# Side-chain swaps in a minibinder against BgtE-3419

The target is BgtE-3419 from Blumeria graminis.

Target sequence: MRYLSAASVAAFSGLLWLAAADGHKSHFYCDPGQSVYIEDIERDEGSGYYTHAQPGDPTGRTGVPYMAHRSAWVGNNGETVPYLIQAYFEYPYYRVFKKVETGWKPCEYYEALVFE

Starting binder: MKQLTEAEKEAFINEAMFVHRVLKRRGEISKEESEEIFAKLEEVINSEGLVPEELEEELRKGLEYVFSQ

Backbone model:
């Protein structure tokens, strides 16, 4: 795989700083009322946030297990809807999944655009 | 130099990027240290699984440090 890594990462990191200063709010959308914001993950991750992978969790391309943060939404009738967050090495550096009957369904990433 | 499988390489890169982001967010690494870390990670990304043993040890210490806090 060919990747322009160090210079591209540095430039991208600078853009993220500017976006945060401008109120940019990137997030993962799972379903209405079920979103996970990058700034919340970044605020909360660290000691105690991620736990060991469990059977059935999404894996990497090579089958490698990932540690995950596990949480849940409260549904319309008080039911809980589990979701998990994995730290990932490719931009946006997280993957978010919602629990469904067949396993874990990936949530869609949206990077908000700033209008001037 | 240690030969890693593709799975071990993916895990190494992911953990290293995590430690790096946490340390940078906490302000615990300098600009020079951040640039050095990215350069080392680029070497691993472009390698065929060859990773210096000292780099693996640095990652292990970084993980312990990050999680101890």
């Amino acid at each position: 795989m060919r990747y322009l890594s160090a210079a591209s990462v540095a430039a991208f990191s600078g853009l993220l700083w500017l976006a945060a200063a401008d109120g940019h709010k990137s997030h993962f959308y799972c379903d209405p009322g079920q979103s996970v914001y990058i700034e919340d993950i970044e605020r909360d991750e660290g000691s105690g946030y991620y736990t060991h992978a469990q059977p059935g969790d999404p894996t990497g391309r090579t089958g490698v297990p990932y540690m995950a943060h596990r949480s849940a939404w409260v549904g319309n009738n008080g039911e809980t809807v589990p979701y998990l967050i994995q730290a990932y090495f490719e931009y946006p550096y997280y993957r978010v999944f919602k629990k469904v009957e067949t396993g874990w369904k990936p949530c869609e990433y949206y990077e908000a655009l700033v209008f001037e | 130099m240690k030969q890693l499988t593709e799975a071990e390489k993916e895990a190494f890169i992911n953990e290293a990027m995590f430690v790096h982001r946490v340390l940078k967010r906490r302000g615990e690494i300098s600009k020079e240290e951040s640039e050095e870390i990215f350069a080392k990670l680029e070497e691993v990304i472009n390698s065929e699984g060859l990773v210096p043993e000292e780099l693996e040890e640095e990652l292990r210490k970084g993980l312990e440090y990050v999680f101890s806090q």

Every structure and outcome here comes from a computed prediction of the interface, and none from a binding measurement.

## Helix 1 and the supporting helices

Problem 1. How does the starting binder, the first parent, respond to Arg21Glu + Asn46Leu?

Solution. The design comes out behind in the prediction and cannot be placed reliably on the target. In the parent, Arg21 on helix 1 rests against target Tyr93, while Asn46 on helix 2 has no steady partner. The charge reversal is the likelier cause, though the swaps are not tested separately.

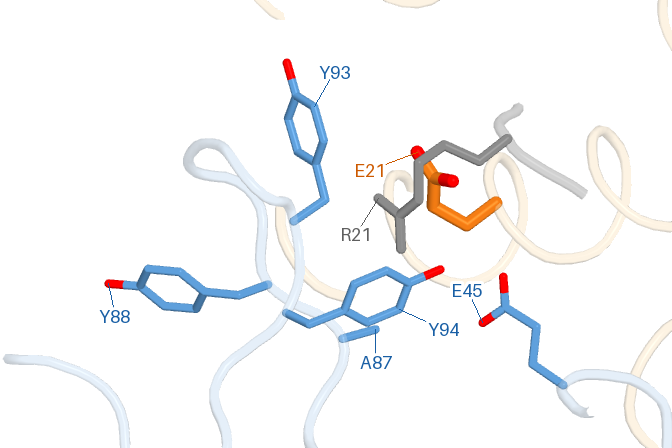
Arg21Glu near target Glu45, Tyr93 and Tyr94, with the old side chain gray, the new one orange and target residues blue. Only one of the repeated predictions is pictured each time, with dashes for its possible hydrogen bonds; the text goes by what most predictions agree on, which may be fewer bonds.

Problem 2. What does Phe67Gly do on helix 3?

Solution. The design is less likely to bind, by the model, and its position is uncertain. Binder Phe67 only grazes target Ser47, so the cost may lie within the binder, where glycine removes bulk and tends to loosen a helix.

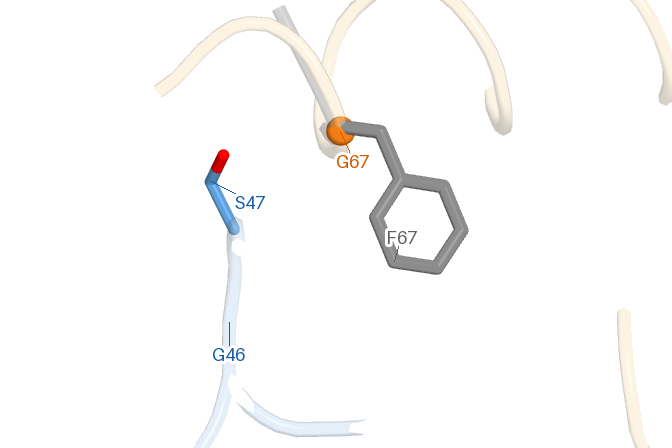
Phe67Gly, laid onto the parent's pose, near target Gly46 and Ser47.

Problem 3. How does Asn14Trp on helix 1 fare?

Solution. It is predicted to weaken binding, and no dependable complex emerges. Binder Asn14 lies against target Tyr66, Tyr88 and Phe89 and hydrogen bonds to the target backbone from Ala87 to Phe89. A bulky indole probably cannot reproduce the small amide's fit.

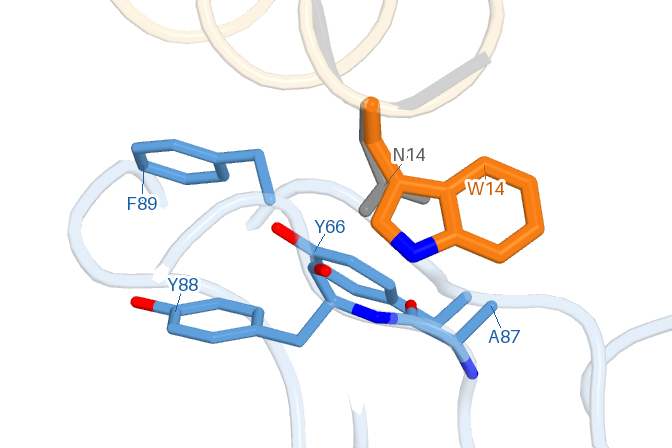
Asn14Trp, laid onto the parent's pose, among target Tyr66, Ala87, Tyr88 and Phe89.

Problem 4. What follows from Ile13Leu, one position earlier?

Solution. The modelled interface improves greatly, and this design becomes the parent. Both side chains meet target Phe89, so that contact alone does not explain the gain. Elsewhere, binder Phe18 reaches target Gly46 and Met67, and binder Arg21 gains a salt bridge to target Glu45, while binder Glu10 loses target Gly60 and a bond to the Thr62 backbone. Leucine suits helices better than beta-branched isoleucine and may let helix 1 settle differently.

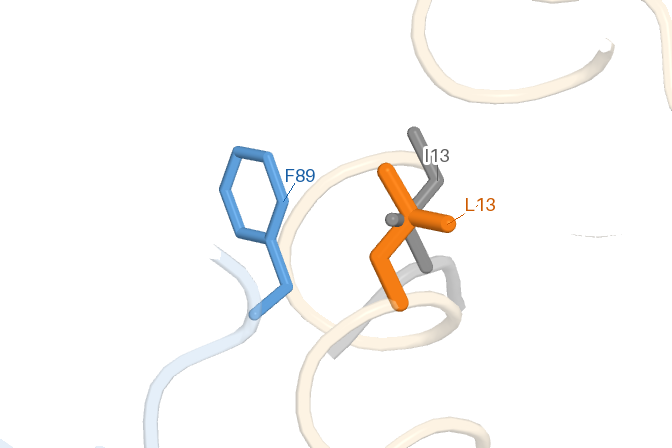
Ile13Leu beside target Phe89.

## Along the binding face of helix 1

Problem 5. What is the effect of Glu10His + Asn14Met + Phe18His?

Solution. The design falls far behind in the prediction, with no trustworthy placement. The parent's Glu10 hydrogen bonds to target Thr62 and Tyr66, its Asn14 bonds to the backbone of target Phe89, and its Phe18 lies against target Gly46, Tyr50 and Met67. The swaps alter polar and hydrophobic contacts at once, so none can be singled out.

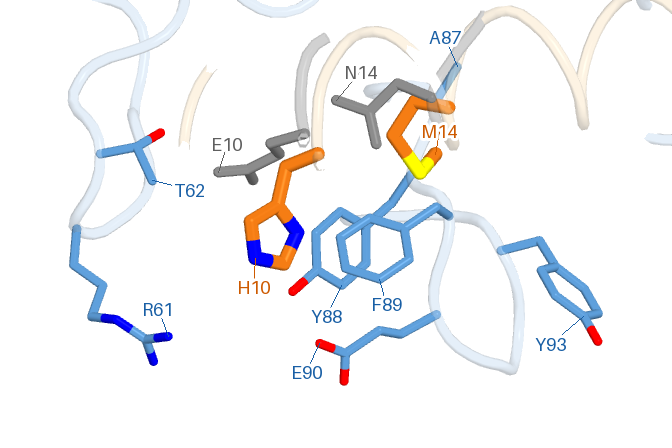
Glu10His + Asn14Met, laid onto the parent's pose, near target Thr62, Tyr88 and Phe89.

Problem 6. How does Arg25Phe compare with the parent?

Solution. By the model, it is much less likely to bind, and no clear bound arrangement appears. Binder Arg25 forms a salt bridge with target Glu45 and a hydrogen bond to the backbone of target Glu42. Phenylalanine can make neither, and this particular parent seems to depend on them.

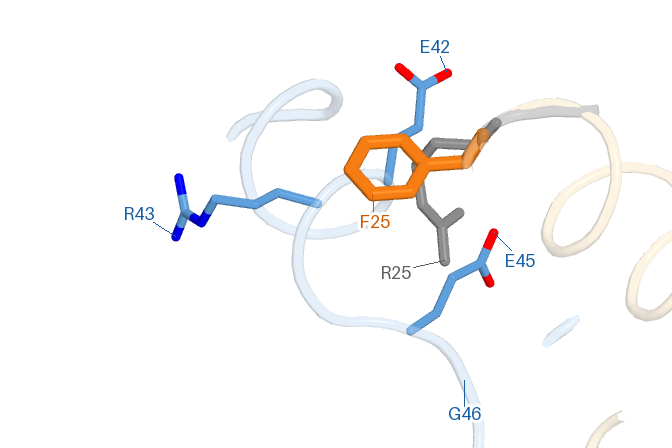
Arg25Phe, laid onto the parent's pose, near target Glu42, Arg43, Glu45 and Gly46.

Problem 7. What happens with Ala11Leu?

Solution. The modelled interface deteriorates. Binder Ala11 just brushes target Val64, whereas leucine sits against both Val64 and Pro65, and binder Glu10 also gains contacts. However, binder Asn14, Phe18 and Ile45 lose touch with target Tyr88, Gly46 and Phe89, respectively. The added bulk may tilt the binder away from those partners.

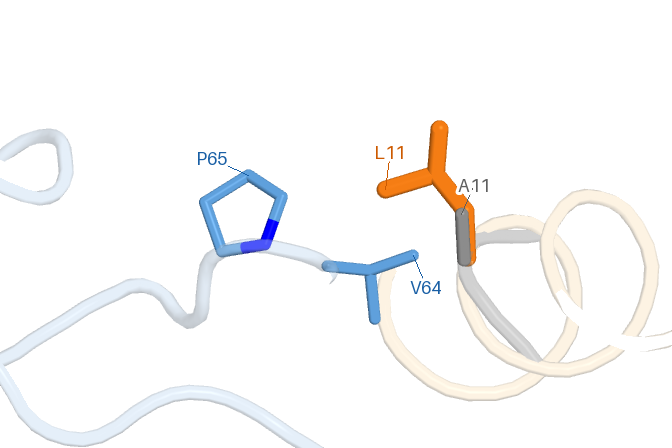
Ala11Leu beside target Val64 and Pro65, with the parent laid onto the new pose.

## Helices 2 and 3 alongside helix 1

Problem 8. How does Met17Tyr + Arg25Phe + Leu59Val fare?

Solution. It comes out ahead in the prediction, and all three swaps pass into the parent. Binder Met17 touches target Phe89, while Tyr17 meets both Phe89 and Tyr93, adding a ring to an aromatic patch. Binder Phe25 trades arginine's polar bonds for packing against target Arg43 and Gly46. Position 59 on helix 3 has no steady target contact either way. Since Arg25Phe alone does poorly, its effect appears to depend on one or both accompanying swaps.

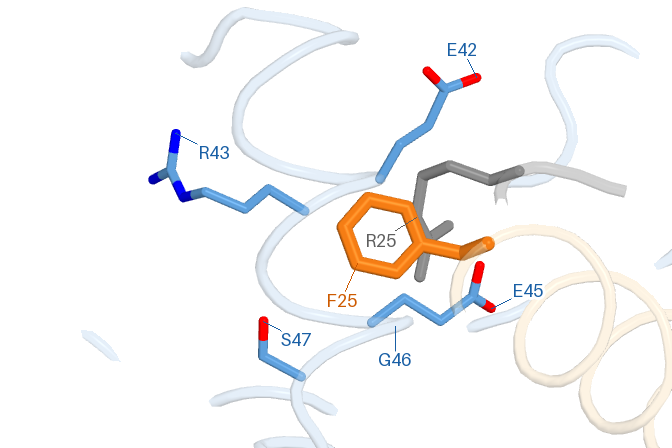
Arg25Phe near target Glu42, Arg43, Glu45 and Gly46.

Problem 9. What does Ile45Lys + Phe67Met do?

Solution. The pair is predicted to strengthen binding and gives the next parent. On helix 2, Lys45 keeps isoleucine's contact with target Phe89, plausibly through its hydrocarbon stem. On helix 3, the flexible methionine touches target Thr51 in place of His52 and stays against the target's own Met67. Binder Glu6 gains contact with target Thr62, and binder Glu15 loses target Met67. Neither swap can take sole credit.

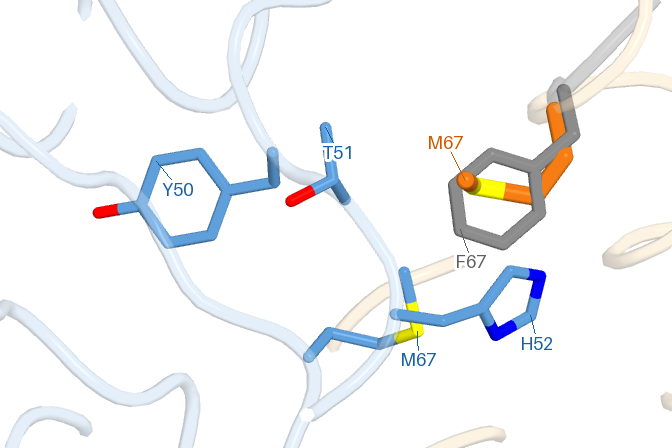
Binder Phe67Met near target Tyr50, Thr51, His52 and Met67.

Problem 10. What is the effect of Glu58Ser on helix 3?

Solution. The prediction is essentially unchanged, and the parent stays. Neither side chain has a lasting contact with the target, which may be why losing the charge matters little.

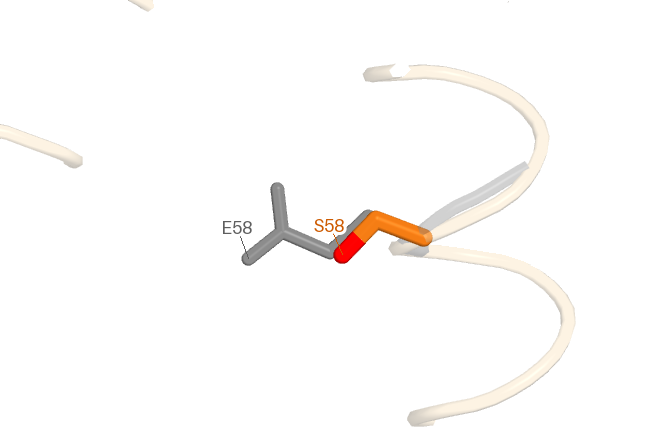
Glu58Ser, with no target residue close enough to draw.

## The outer contacts of helix 1

Problem 11. How does Glu6Asp + Ala11Leu + Phe25Arg compare?

Solution. This design is less likely to bind, by the model. The shorter Asp6 loses the salt bridge to target Arg61 and only skims target Thr62. Binder Leu11 again reaches target Pro65. Binder Arg25 gives up target Arg43 for a salt bridge with target Glu42, and binder Val22 loses target Gly46. The new contacts apparently do not repay the losses.

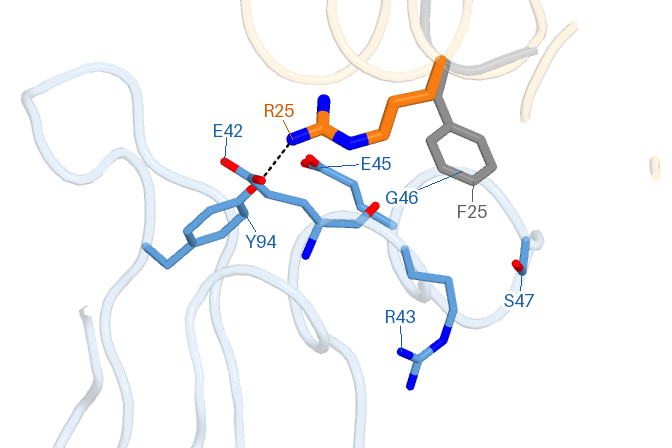
Phe25Arg near target Glu42, Arg43, Gly46 and Tyr94.

Problem 12. What about Glu6Asp + Phe25Arg, leaving binder Ala11 in place?

Solution. It also comes out behind in the prediction, so the decline does not require Leu11. Binder Arg25 forms a salt bridge and a backbone hydrogen bond with target Glu42, but the bridge to target Arg61 is again missing, as is binder Val22's contact with target Gly46. The shorter acid, the lost ring or both could be responsible.

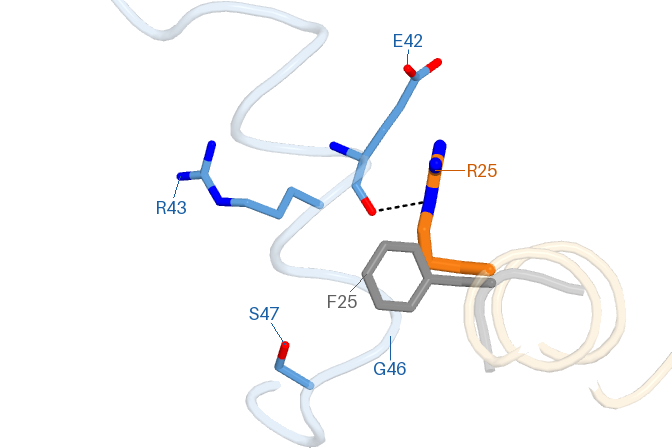
Phe25Arg near target Glu42, Arg43, Gly46 and Ser47.

## Around target Glu45 and its aromatic neighbours

Problem 13. What does Arg21Met do on helix 1?

Solution. The modelled interface deteriorates sharply. Binder Arg21 lies against target Glu45 and Tyr94, forms a salt bridge with that glutamate and hydrogen bonds to the backbone of target Tyr88. Methionine touches target Tyr93 and Tyr94 but supplies neither polar link, and binder Asn14 loses its bond to the target Phe89 backbone. A long nonpolar chain seems insufficient here.

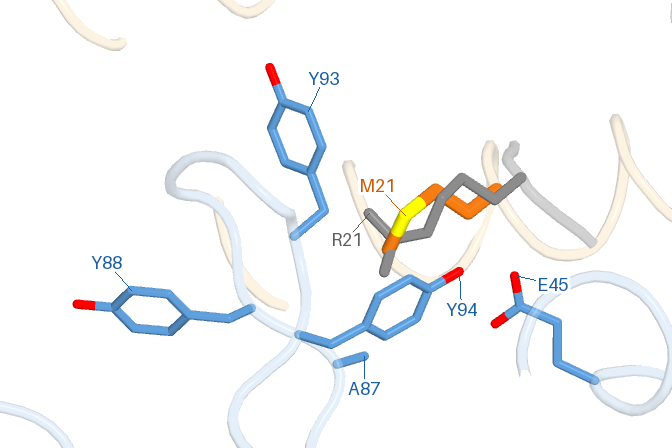
Arg21Met among target Glu45, Tyr88, Tyr93 and Tyr94.

Problem 14. How does the neighbouring swap Val22Ile fare?

Solution. It comes out about level in the prediction and is not carried forward. Binder Val22 touches target Glu45 and Gly46, while isoleucine keeps only Glu45. The position appears to tolerate one more carbon without benefiting from it.

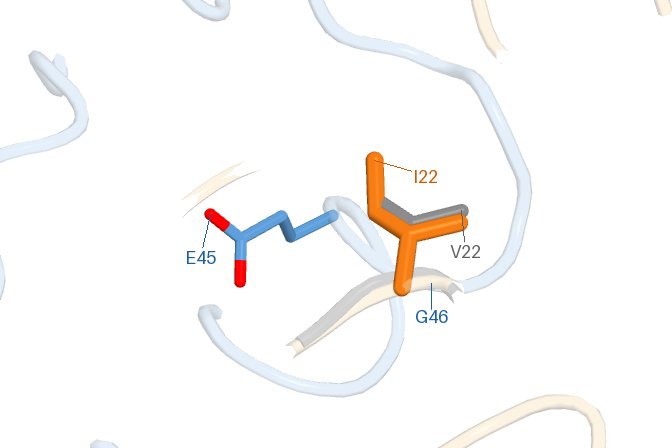
Val22Ile beside target Glu45 and Gly46.

Problem 15. What follows from Arg21Pro?

Solution. Binding is predicted to weaken greatly. Proline hardly reaches target Glu45, and arginine's salt bridge and backbone bond both disappear. Lacking an amide hydrogen, proline may also distort helix 1. Consistent with that, binder Glu10 gains contacts along target Gly60 to Thr62, while binder Glu6 loses its salt bridge and Asn14 its bond to the target backbone.

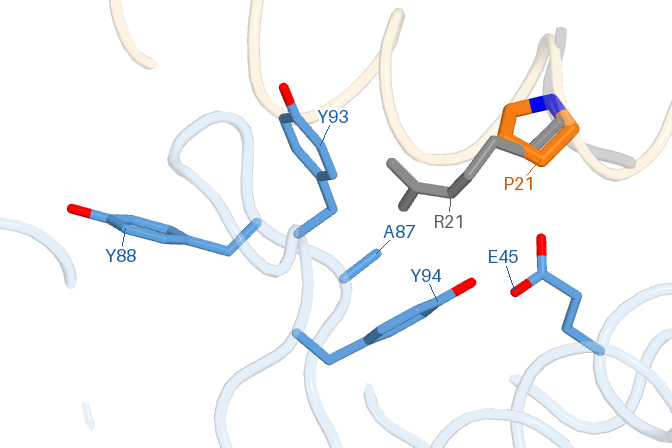
Arg21Pro near target Glu45, Tyr88 and Tyr94.

Problem 16. What is the effect of Tyr17Gln + Phe18Leu?

Solution. The design is far less likely to bind, by the model. Binder Tyr17 rests against target Phe89 and Tyr93, whereas glutamine only brushes target Tyr88 and Tyr93. Binder Leu18 keeps target Tyr50 and Met67 but misses Glu45 and Ala87. Binder Glu6 and Glu10 lose contacts too. Removing both rings probably leaves the interface underfilled, though each one's share is unknown.

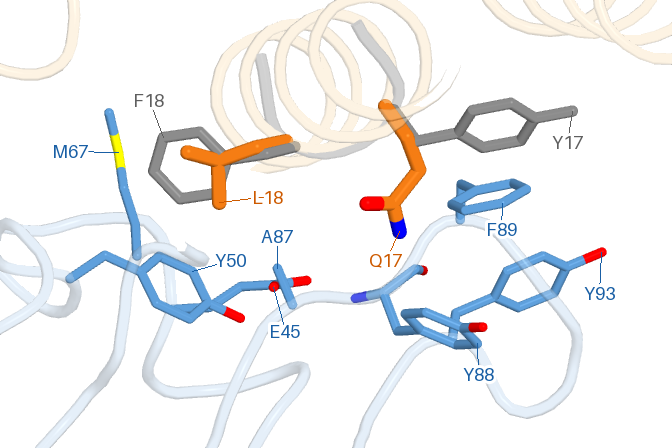
Tyr17Gln + Phe18Leu near target Tyr50, Met67, Phe89 and Tyr93.

Problem 17. How does Ala11Ser + Phe18Tyr + Arg21Lys compare?

Solution. It lands far behind in the prediction. Binder Ser11 makes only light contact with target Val64. Binder Tyr18 keeps the ring's contacts and adds a hydrogen bond to the target Tyr50 backbone. Binder Lys21 forms its salt bridge with target Glu42 instead of Glu45 and lacks the bond to the target Tyr88 backbone. That loss fits the other results at position 21, but any of the three swaps may contribute.

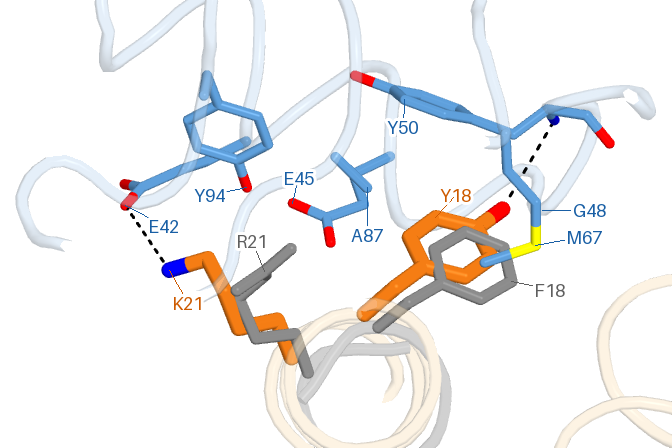
Phe18Tyr + Arg21Lys near target Glu42, Glu45, Tyr50 and Tyr94.

Problem 18. What happens with Leu13Val + Arg21Lys + Phe25Tyr?

Solution. The modelled interface deteriorates severely. Binder Val13 still meets target Phe89, and binder Tyr25 adds a bond to the target Arg43 backbone. Binder Lys21 keeps the salt bridge to target Glu45 and bonds to target Tyr94, yet again misses the Tyr88 backbone. Charge alone may not replace arginine's branched head, although valine's lower helix preference could also matter.

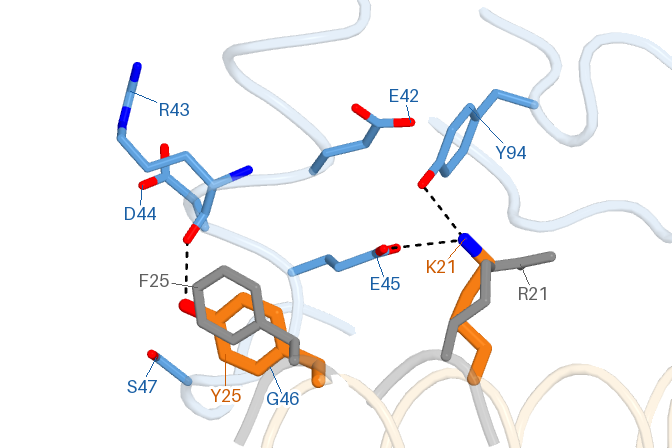
Arg21Lys + Phe25Tyr near target Glu42, Arg43, Glu45 and Tyr94.

Problem 19. How does Arg21Tyr fare?

Solution. It is predicted to weaken binding by a wide margin. The ring lies against target Tyr93 but loses the links to target Glu45, Tyr88 and Tyr94. Binder Phe18, Val22 and Phe25 also lose contacts, suggesting that arginine helps seat this whole stretch of helix.

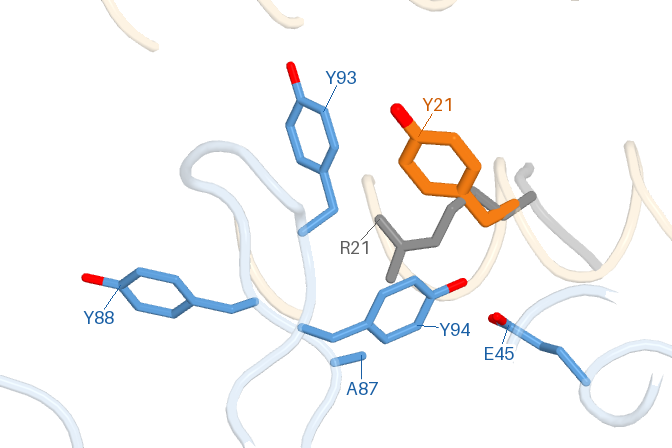
Arg21Tyr among target Glu45, Tyr88, Tyr93 and Tyr94.

## The whole interface

The best design overall is that of Problem 9, far ahead of the start in the prediction. It carries Ile13Leu + Met17Tyr + Arg25Phe + Ile45Lys + Leu59Val + Phe67Met.

Final binder: MKQLTEAEKEAFLNEAYFVHRVLKFRGEISKEESEEIFAKLEEVKNSEGLVPEELEEEVRKGLEYVMSQ

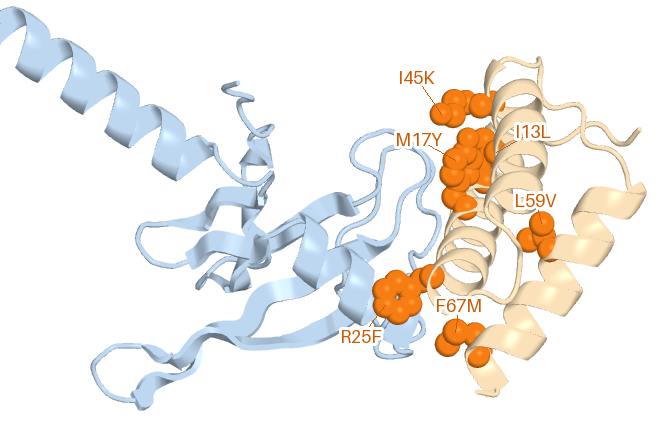
The final complex, with the target pale blue, the binder pale orange and side chains that differ from the start as orange spheres.

The predictions favor a binder whose helix 1 carries the interface. The clearest preference is for Arg21, which joins target Glu45 to the target Tyr88 backbone. The favored design also keeps a small amide, Asn14, at the target Phe89 backbone, and two long acids: Glu10 for target Thr62 and Tyr66, and Glu6 for target Arg61. The evidence for both acids comes from combined swaps.

Among nonpolar contacts, the model prefers leucine to isoleucine at binder position 13, against target Phe89. Combined swaps support rings at binder positions 17 and 18, the first facing target Phe89 and Tyr93 and the second target Tyr50 and Met67. Binder Phe25 is favored only in designs that also carry Tyr17 and Val59, and binder Lys45 and Met67 help as a pair. Position 22 accepts valine or isoleucine.

The predictions argue against replacing binder Arg21, adding bulk at positions 11 or 14, removing the rings at 17 and 18 together, or putting glycine at 67.